Mutating a minibinder against ribonuclease VapC

The target is ribonuclease VapC from Cytophagales, or possibly one domain of it: MKERLFCDTNALIRLLEGDALVSALLAEKRIYISAITEMEMQCKPNIKASERAIIRDLLSYCIIVDLTDAIKDRAIKVRLSTRLKLMDAIVGASAIEAGLPLVTADEKFSSLRGTDVIMLPQR

The starting design is an 86-residue helical minibinder: QSLEEEFEEKAEEILEDFKKDLKKAKENGSTYAENLKLANKYRKRFVKLMEEYVKQVKKNGGKVSKKDYGRIRLFLFLMMQKLSDQ

This is the structural model for those sequences.
């Protein structure tokens, strides 16, 4: 049974770039992402068709956590108790409600409570 | 169509072919060892594609970028994810 990890957008972008550390960390893991991350990965302007196909293929390997009422409620609490912007609060809330560790490169998530935060090295 | 776009499209085709072959093999009761042999066959195809791409880029006076090596690592990662996806 595969270990399950939640990724934010920056972690998934590093994976998209073929980052060796992130690739090793996520190898043979079940990758969960927020619906926010699913959208953010596809909002790149002027993206070439070949890169769009690669992003869609990567996303097809991810389990998408939808923005449920429980996650909305959690995200409001996270937003009010941290300095996270609302979109980041939704990502954090999604990881909390899924009961999964959050893999991130964004140090703002160091203040997140309710799940483990796996901080990627700064570039 | 750029060399990079052609490379990425061919890499996607190899990955899709692997997925189809792996699905068929599993449906026929393949062992993990047999699946790993299949993955190694497709890994060699990715390496060959990268070697051809490097040759074409150098012929055009260019240099293979860090992004290009990262892209191959991504495709190998996706293949291994599918291999382990039971």
């Amino acid at each position: 049974m595969k270990e399950r990890l939640f990724c934010d957008t920056n972690a998934l972008i590093r994976l998209l770039e073929g980052d060796a550390l992130v690739s090793a960390l996520l190898a043979e893991k079940r990758i969960y992402i927020s619906a926010i991350t699913e959208m953010e990965m596809q909002c790149k302007p002027n993206i070439k068709a070949s890169e769009r196909a690669i992003i869609r293929d990567l996303l097809s390997y991810c389990i998408i956590v939808d923005l449920t009422d429980a996650i909305k409620d959690r995200a409001i609490k996270v937003r009010l108790s941290t300095r996270l912007k609302l979109m980041d609060a939704i990502v954090g809330a999604s990881a909390i409600e899924a009961g999964l560790p959050l893999v991130t490169a964004d140090e703002k998530f160091s203040s997140l409570r309710g799940t483990d935060v796996i901080m990627l090295p700064q570039r | 169509q750029s060399l990079e776009e052609e490379f990425e499209e061919k890499a996607e085709e190899i990955l899709e072919d692997f997925k189809k072959d792996l699905k068929k093999a599993k449906e026929n009761g393949s062992t993990y060892a047999e699946n790993l042999k299949l993955a190694n066959k497709y890994r060699k195809r990715f390496v060959k594609l990268m070697e051809e791409y490097v040759k074409q880029v150098k012929k055009n006076g260019g240099k293979v970028s860090k992004k290009d090596y990262g892209r191959i690592r991504l495709f190998l990662f996706l293949m291994m994810q599918k291999l382990s996806d039971q």

The site on the target includes a helical stretch from A49 to Y61, the segment from L15 to I31, and the loop residues K2 and K48. The binder's first helix lies along target S50, I54 and D57, while its third runs from L16 and I54 toward Y61, E28 and K29. Every structure and outcome here is computed rather than measured, so effects on binding are predictions. Each step mutates binder residues in the current lead, the best design so far, and is compared with it.

What do E9->F and L36->M do to the starting design? The result ranks far better and becomes the current lead. In the first helix, E9 only grazes target S50, whereas the phenyl ring of F9 rests on A49 and S50, small residues that leave room for it. Position 36, in the second helix, makes no lasting target contact with either side chain. The ring is the likelier source of the gain, though the mutations are not tested separately.

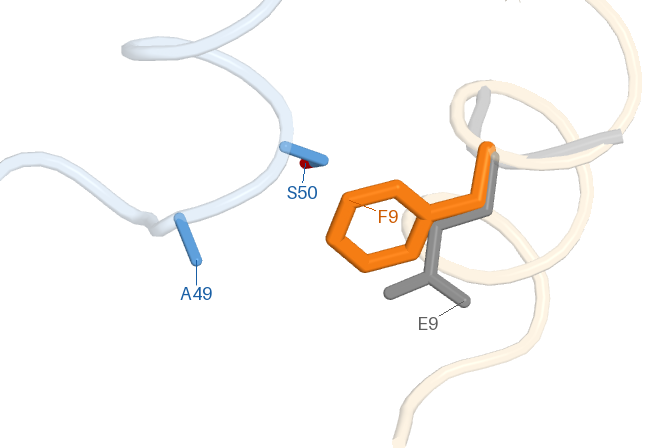
E9->F beside target A49 and S50, with the old side chain in gray, the new one in orange and target residues in blue. In every panel, a dashed line is a polar contact in that particular model; some don't hold up in repeat predictions, and the text doesn't count them.

How does the lead respond to E12->I and L76->M? Its ranking is about the same, and neither is kept. Binder E12 hydrogen-bonds to the backbone of target I54 but sits near the like charge of D57. Isoleucine gives up both and lies against S50, A53 and I54. Position 76 stays off the interface, while binder R71 loses its bonds to target L16 and E51. Gains and losses may cancel.

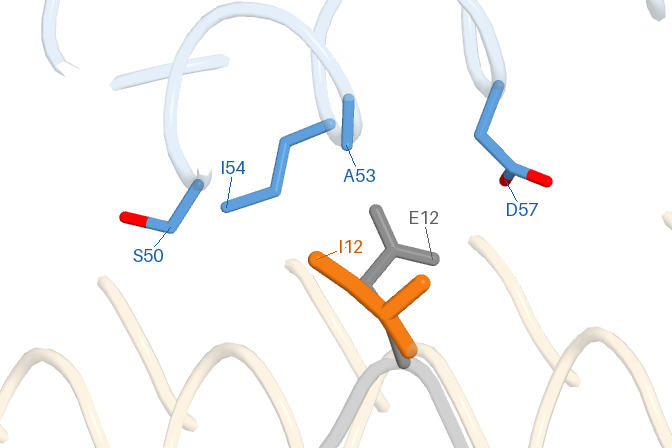
E12->I with target S50, A53, I54 and D57.

What comes of Q81->N and K82->F in the third helix? This pair ranks worse. Binder Q81 hydrogen-bonds to the backbone of target E28 and K29. The shorter asparagine keeps E28 but bonds to Y61 in place of K29, suggesting that glutamine's reach matters. F82 leans on Y61 as the lysine does, and binder F9 slips off target A49 and S50.

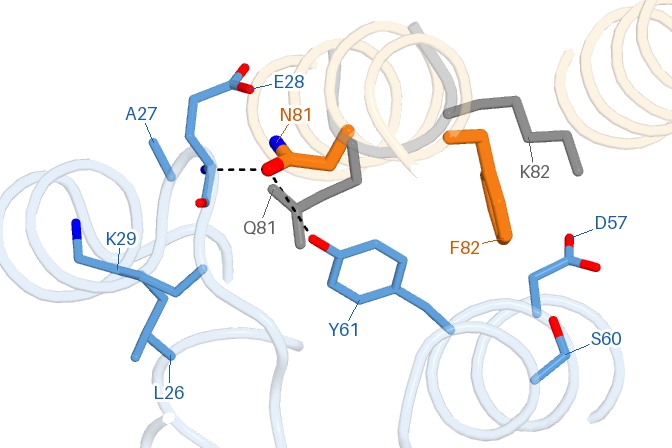
Q81->N and K82->F with target E28, K29, S60 and Y61.

And if D85->L joins Q81->N and K82->F? Again the design ranks worse than the lead. Binder D85, which in the lead forms a salt bridge with target K2, becomes a leucine against Y61. N81 still misses the K29 backbone, and binder L78 loses its side-chain contact with Y61. Leucine does not make up for the other changes.

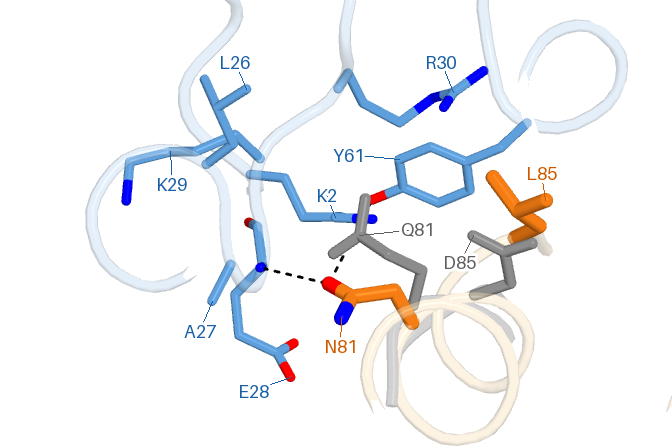
Q81->N and D85->L with target K2, E28, K29, R30 and Y61.

Where do K82->F and S84->A leave the design? It ranks far worse. Alanine has no hydroxyl, so the hydrogen bond from binder S84 to target K2 disappears. F82 stays on Y61 and adds a backbone hydrogen bond there. The lost K2 bond may contribute, but the contacts hardly explain so large a drop.

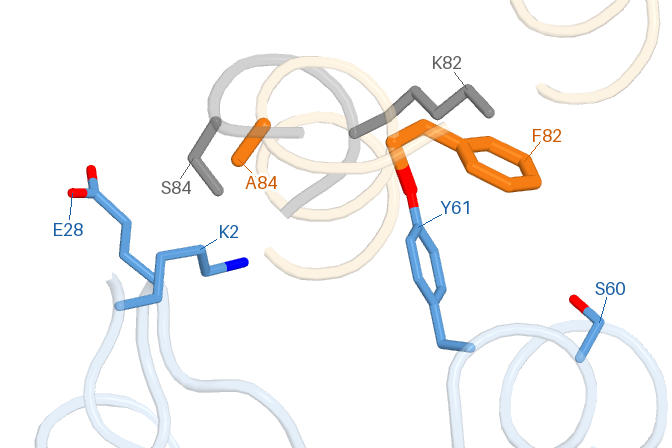
K82->F and S84->A with target K2, E28, S60 and Y61.

What is the effect of K19->R with Y53->H? The variant ranks far worse. In the first helix, K19 both pairs with target D57 and lies against Y61; arginine keeps the salt bridge but leaves the ring. Positive charge alone may therefore be insufficient. Binder position 53 is away from the target, although replacing it could disturb the binder's own fold.

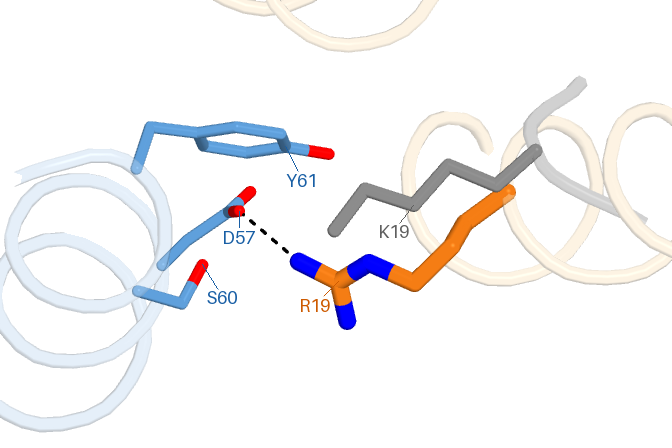
K19->R with target D57, S60 and Y61.

How do E12->I and K82->F fare together? They rank about level with the lead, which stays unchanged. I12 covers target A53 and I54, again trading a backbone hydrogen bond for nonpolar contact and relief from the charge of D57. F82 takes over the lysine's contact with Y61, so both look like even exchanges.

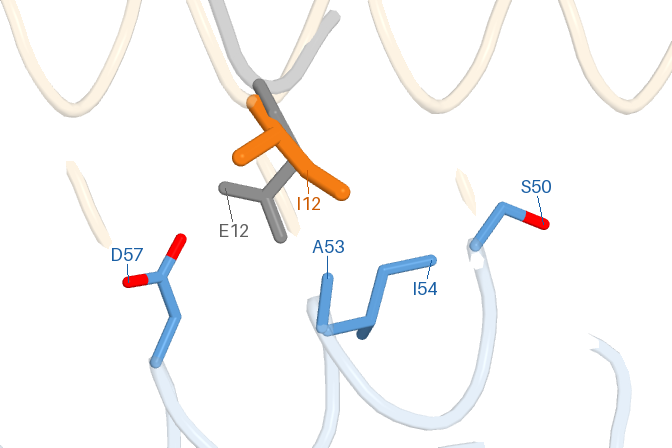
E12->I with target S50, A53, I54 and D57.

What about E12->I, K82->F and D85->L? This combination ranks better, and all three pass into the current lead. I12 sits on target I54 and F82 on Y61. L85 gives up the K2 salt bridge and only brushes K2, K29 and R30, while binder S84 gains contact with E28. Comparison with the previous step credits D85->L, though its sparse contacts do not show why. The benefit seems to depend on context, since it brings no clear gain alongside N81.

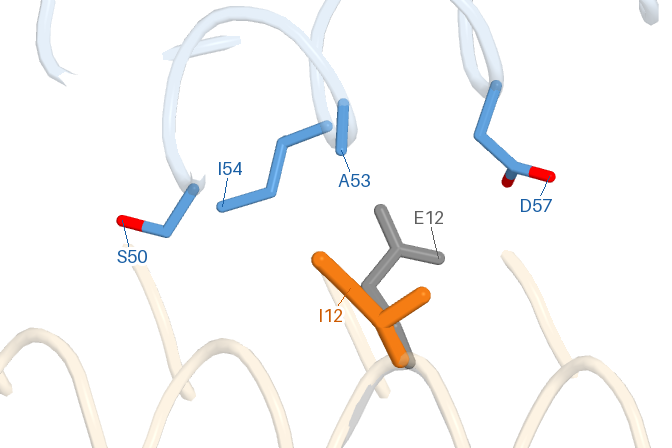
E12->I in the triple mutant, with target S50, A53, I54 and D57.

What follows from E5->L and F9->Y? The design ranks far worse. Binder E5 rests on target S50, but leucine makes no lasting contact. Tyrosine at position 9 keeps S50 and loses A49, perhaps because its hydroxyl suits that nonpolar spot poorly. Binder E4 also loses a salt bridge with target K48. Either mutation could be responsible.

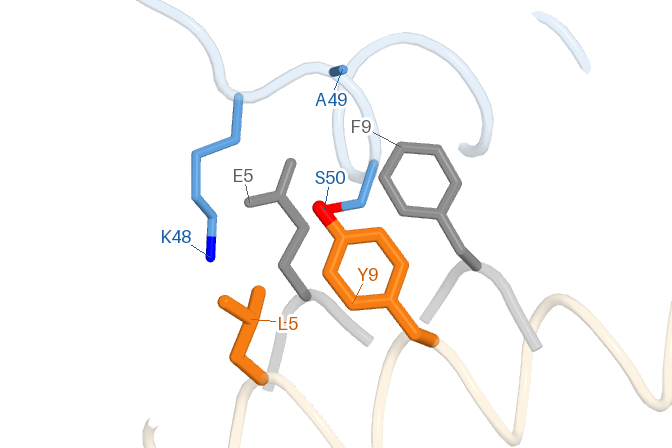
F9->Y and E5->L with target K48, A49 and S50.

How does the set E4->D, E5->Y and L85->I perform? It ranks far worse. The shorter D4 no longer reaches target K48, and Y5 lies against K48 in place of S50. At the other end, the branched I85 settles on target Y61, while binder L78 loses its backbone hydrogen bond to that residue. With both ends altered, the cause cannot be assigned.

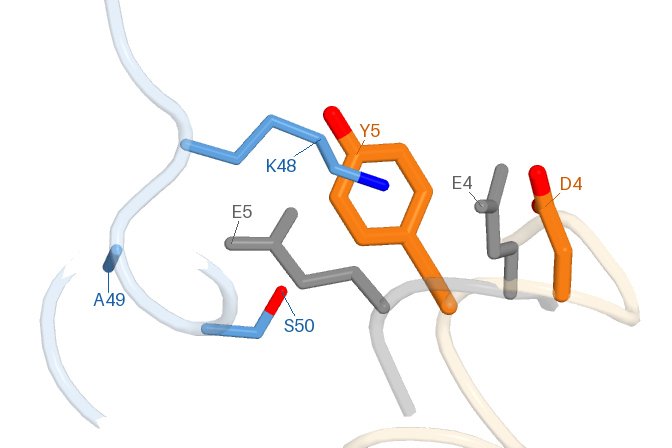
E5->Y and E4->D with target K48, A49 and S50.

What happens with F9->L and L78->V? The pair ranks far worse, and the prediction gives no reliable placement of the binder. In the lead, F9 covers target A49 and S50, and L78 fits against L58 and Y61. Both replacements are hydrophobic but smaller, which suggests that size and shape matter at one or both positions.

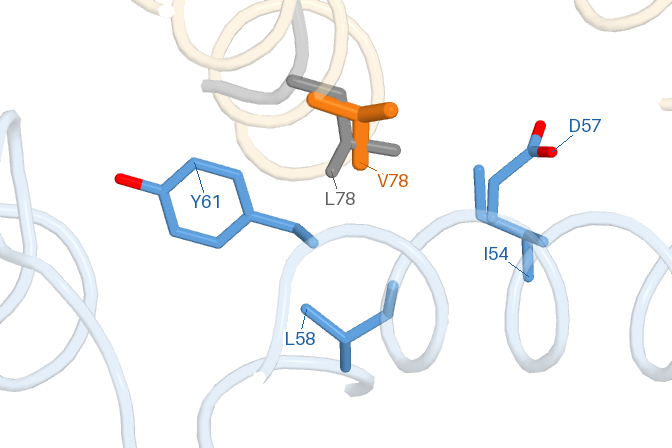
L78->V with target I54, D57, L58 and Y61.

How do E8->H and K67->W compare with the lead? They rank far worse. Binder E8 hydrogen-bonds to target S50 and lies against I54, while histidine scarcely reaches S50. In the third helix, W67 removes a positive charge near target K48 and touches E17. That change looks helpful on its face, so suspicion falls on the loss of E8.

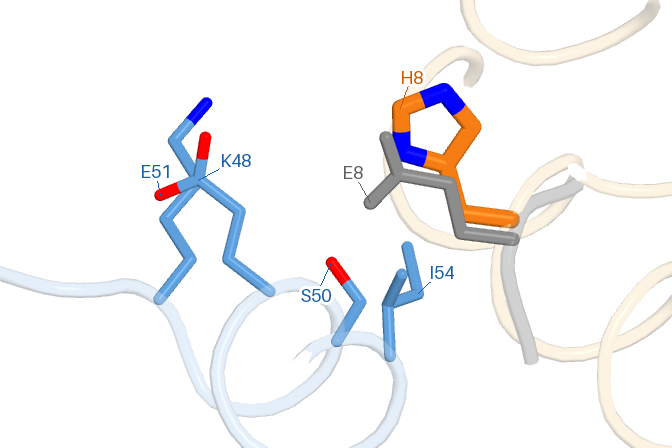
E8->H with target K48, S50, E51 and I54.

What do E8->F and Q81->N bring? Here too the design ranks far worse. Phenylalanine cannot hydrogen-bond to target S50 and loses I54 as well. N81 again holds the backbone of target E28 without K29. Binder E5 picks up hydrogen bonds to S50, but these apparently do not compensate.

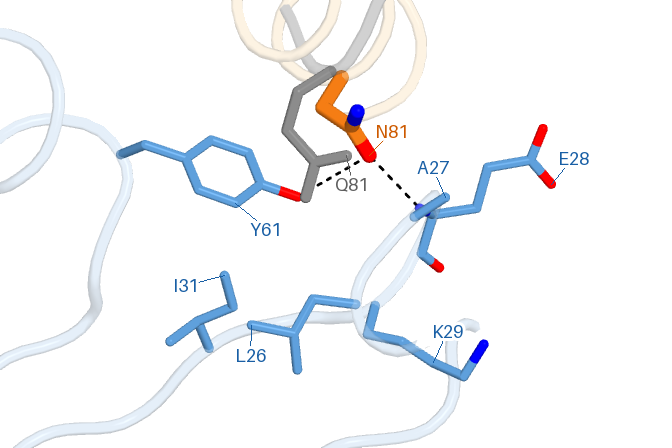
Q81->N with target E28, K29, I31 and Y61.

What if E8->F is paired with L85->Q? The outcome is again a far worse ranking. F8 only skims target S50, and Q85 makes just glancing contact with K2 and Y61. Large drops now accompany a ring at position 8 with different partner mutations, strengthening the inference that glutamate suits this spot.

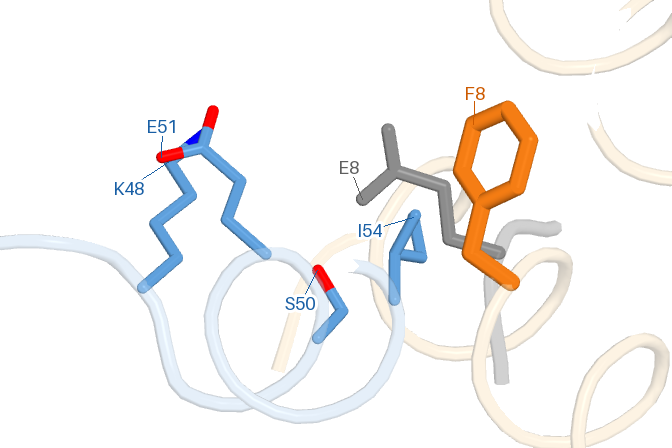
E8->F with target K48, S50, E51 and I54.

How does the binder take E5->K and R71->G? It ranks far worse, with no trustworthy bound arrangement. In the lead, R71 hydrogen-bonds to the backbone of target L16, forms a salt bridge with E51 and lies across I54. Glycine can do none of this and tends to loosen helices. K5 may add to the cost by bringing positive charge near target K48.

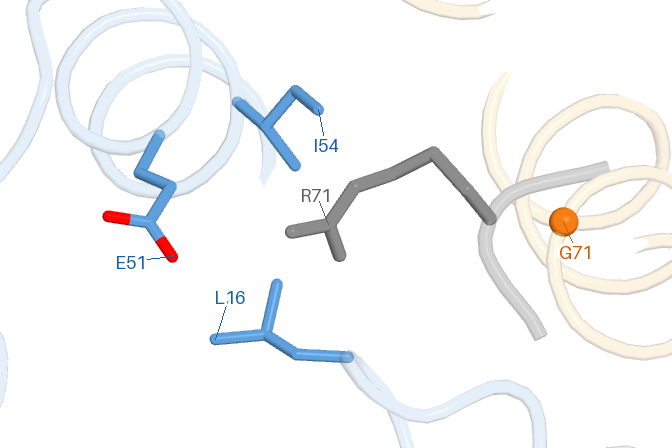
R71->G with target L16, E51 and I54.

What is the result of E5->D and R73->Y? Together they rank far worse. D5 trades contact with target S50 for a salt bridge with K48. Binder R73 hydrogen-bonds to the backbone of target G18, a loop residue that tyrosine hardly touches. Binder E8 and R71 also come away from target I54, so the new salt bridge seems outweighed by wider losses.

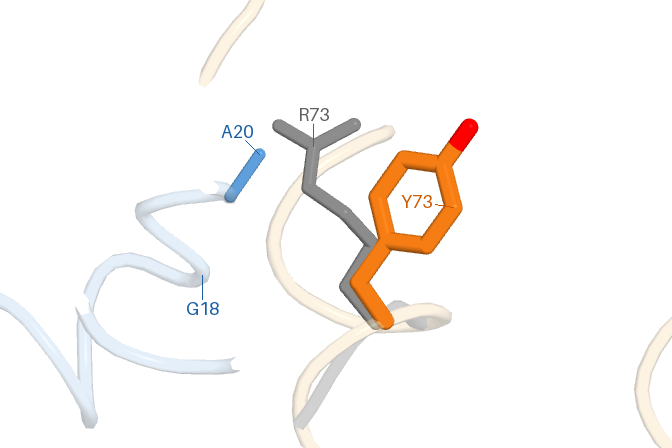
R73->Y with target G18 and A20.

What do E4->R and S84->A do? The design ranks better, and both mutations are carried forward. R4 abandons the salt bridge with target K48 and makes no lasting contact. A84 loses the hydrogen bond to K2 but stays against E28, while binder I12 adds contact with target A53. These contacts explain little, though alanine may stabilize the helix. Since S84->A also appears in a much poorer design, it cannot be called generally favorable, but the K2 bond is evidently dispensable here.

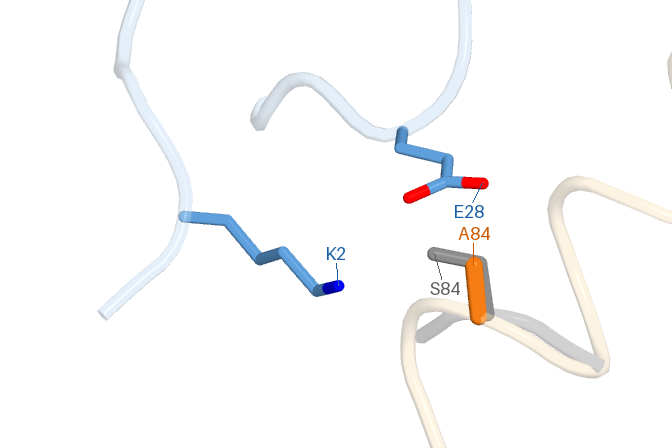
S84->A with target K2 and E28.

That design is the best overall. It carries E4->R, E9->F, E12->I, L36->M, K82->F, S84->A and D85->L, ranks far better than the start, and has a confidently predicted interface. Its sequence is: QSLREEFEFKAIEILEDFKKDLKKAKENGSTYAENMKLANKYRKRFVKLMEEYVKQVKKNGGKVSKKDYGRIRLFLFLMMQFLALQ

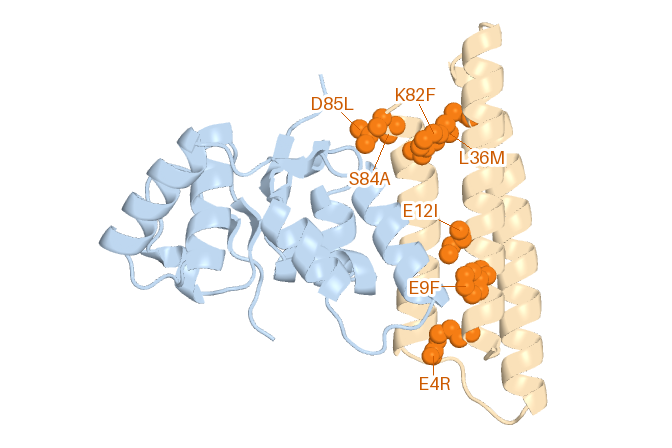
The whole final complex, with the target in pale blue, the binder in pale orange and side chains that differ from the start as orange spheres.

For this target, the predictions favor nonpolar contact framed by well-placed polar side chains. In the binder's first helix, that means a phenyl ring at 9 over target A49 and S50, glutamate at 8 bonding to S50, and lysine at 19 spanning D57 and Y61. Glutamate at 5 appears in every lead, and position 12 accepts isoleucine. In the third helix, the favored design has arginines at 71 and 73 reaching the backbone of target L16 and G18, leucine at 78 against L58 and Y61, and glutamine at 81 long enough to bond to both E28 and K29. Binder L74, F75 and F77 cover target L16, I54 and L26, respectively, but are never varied. Leucine at 85 helps in the company of I12 and F82.

The predictions disfavor rings at 8, shorter side chains at 78 and 81, and loss of either third-helix arginine at the interface, though these changes always come with others. Even conservative swaps such as F9->Y and K19->R appear in much poorer designs, while the salt bridges from binder positions 4 and 85 to target K48 and K2 can be given up.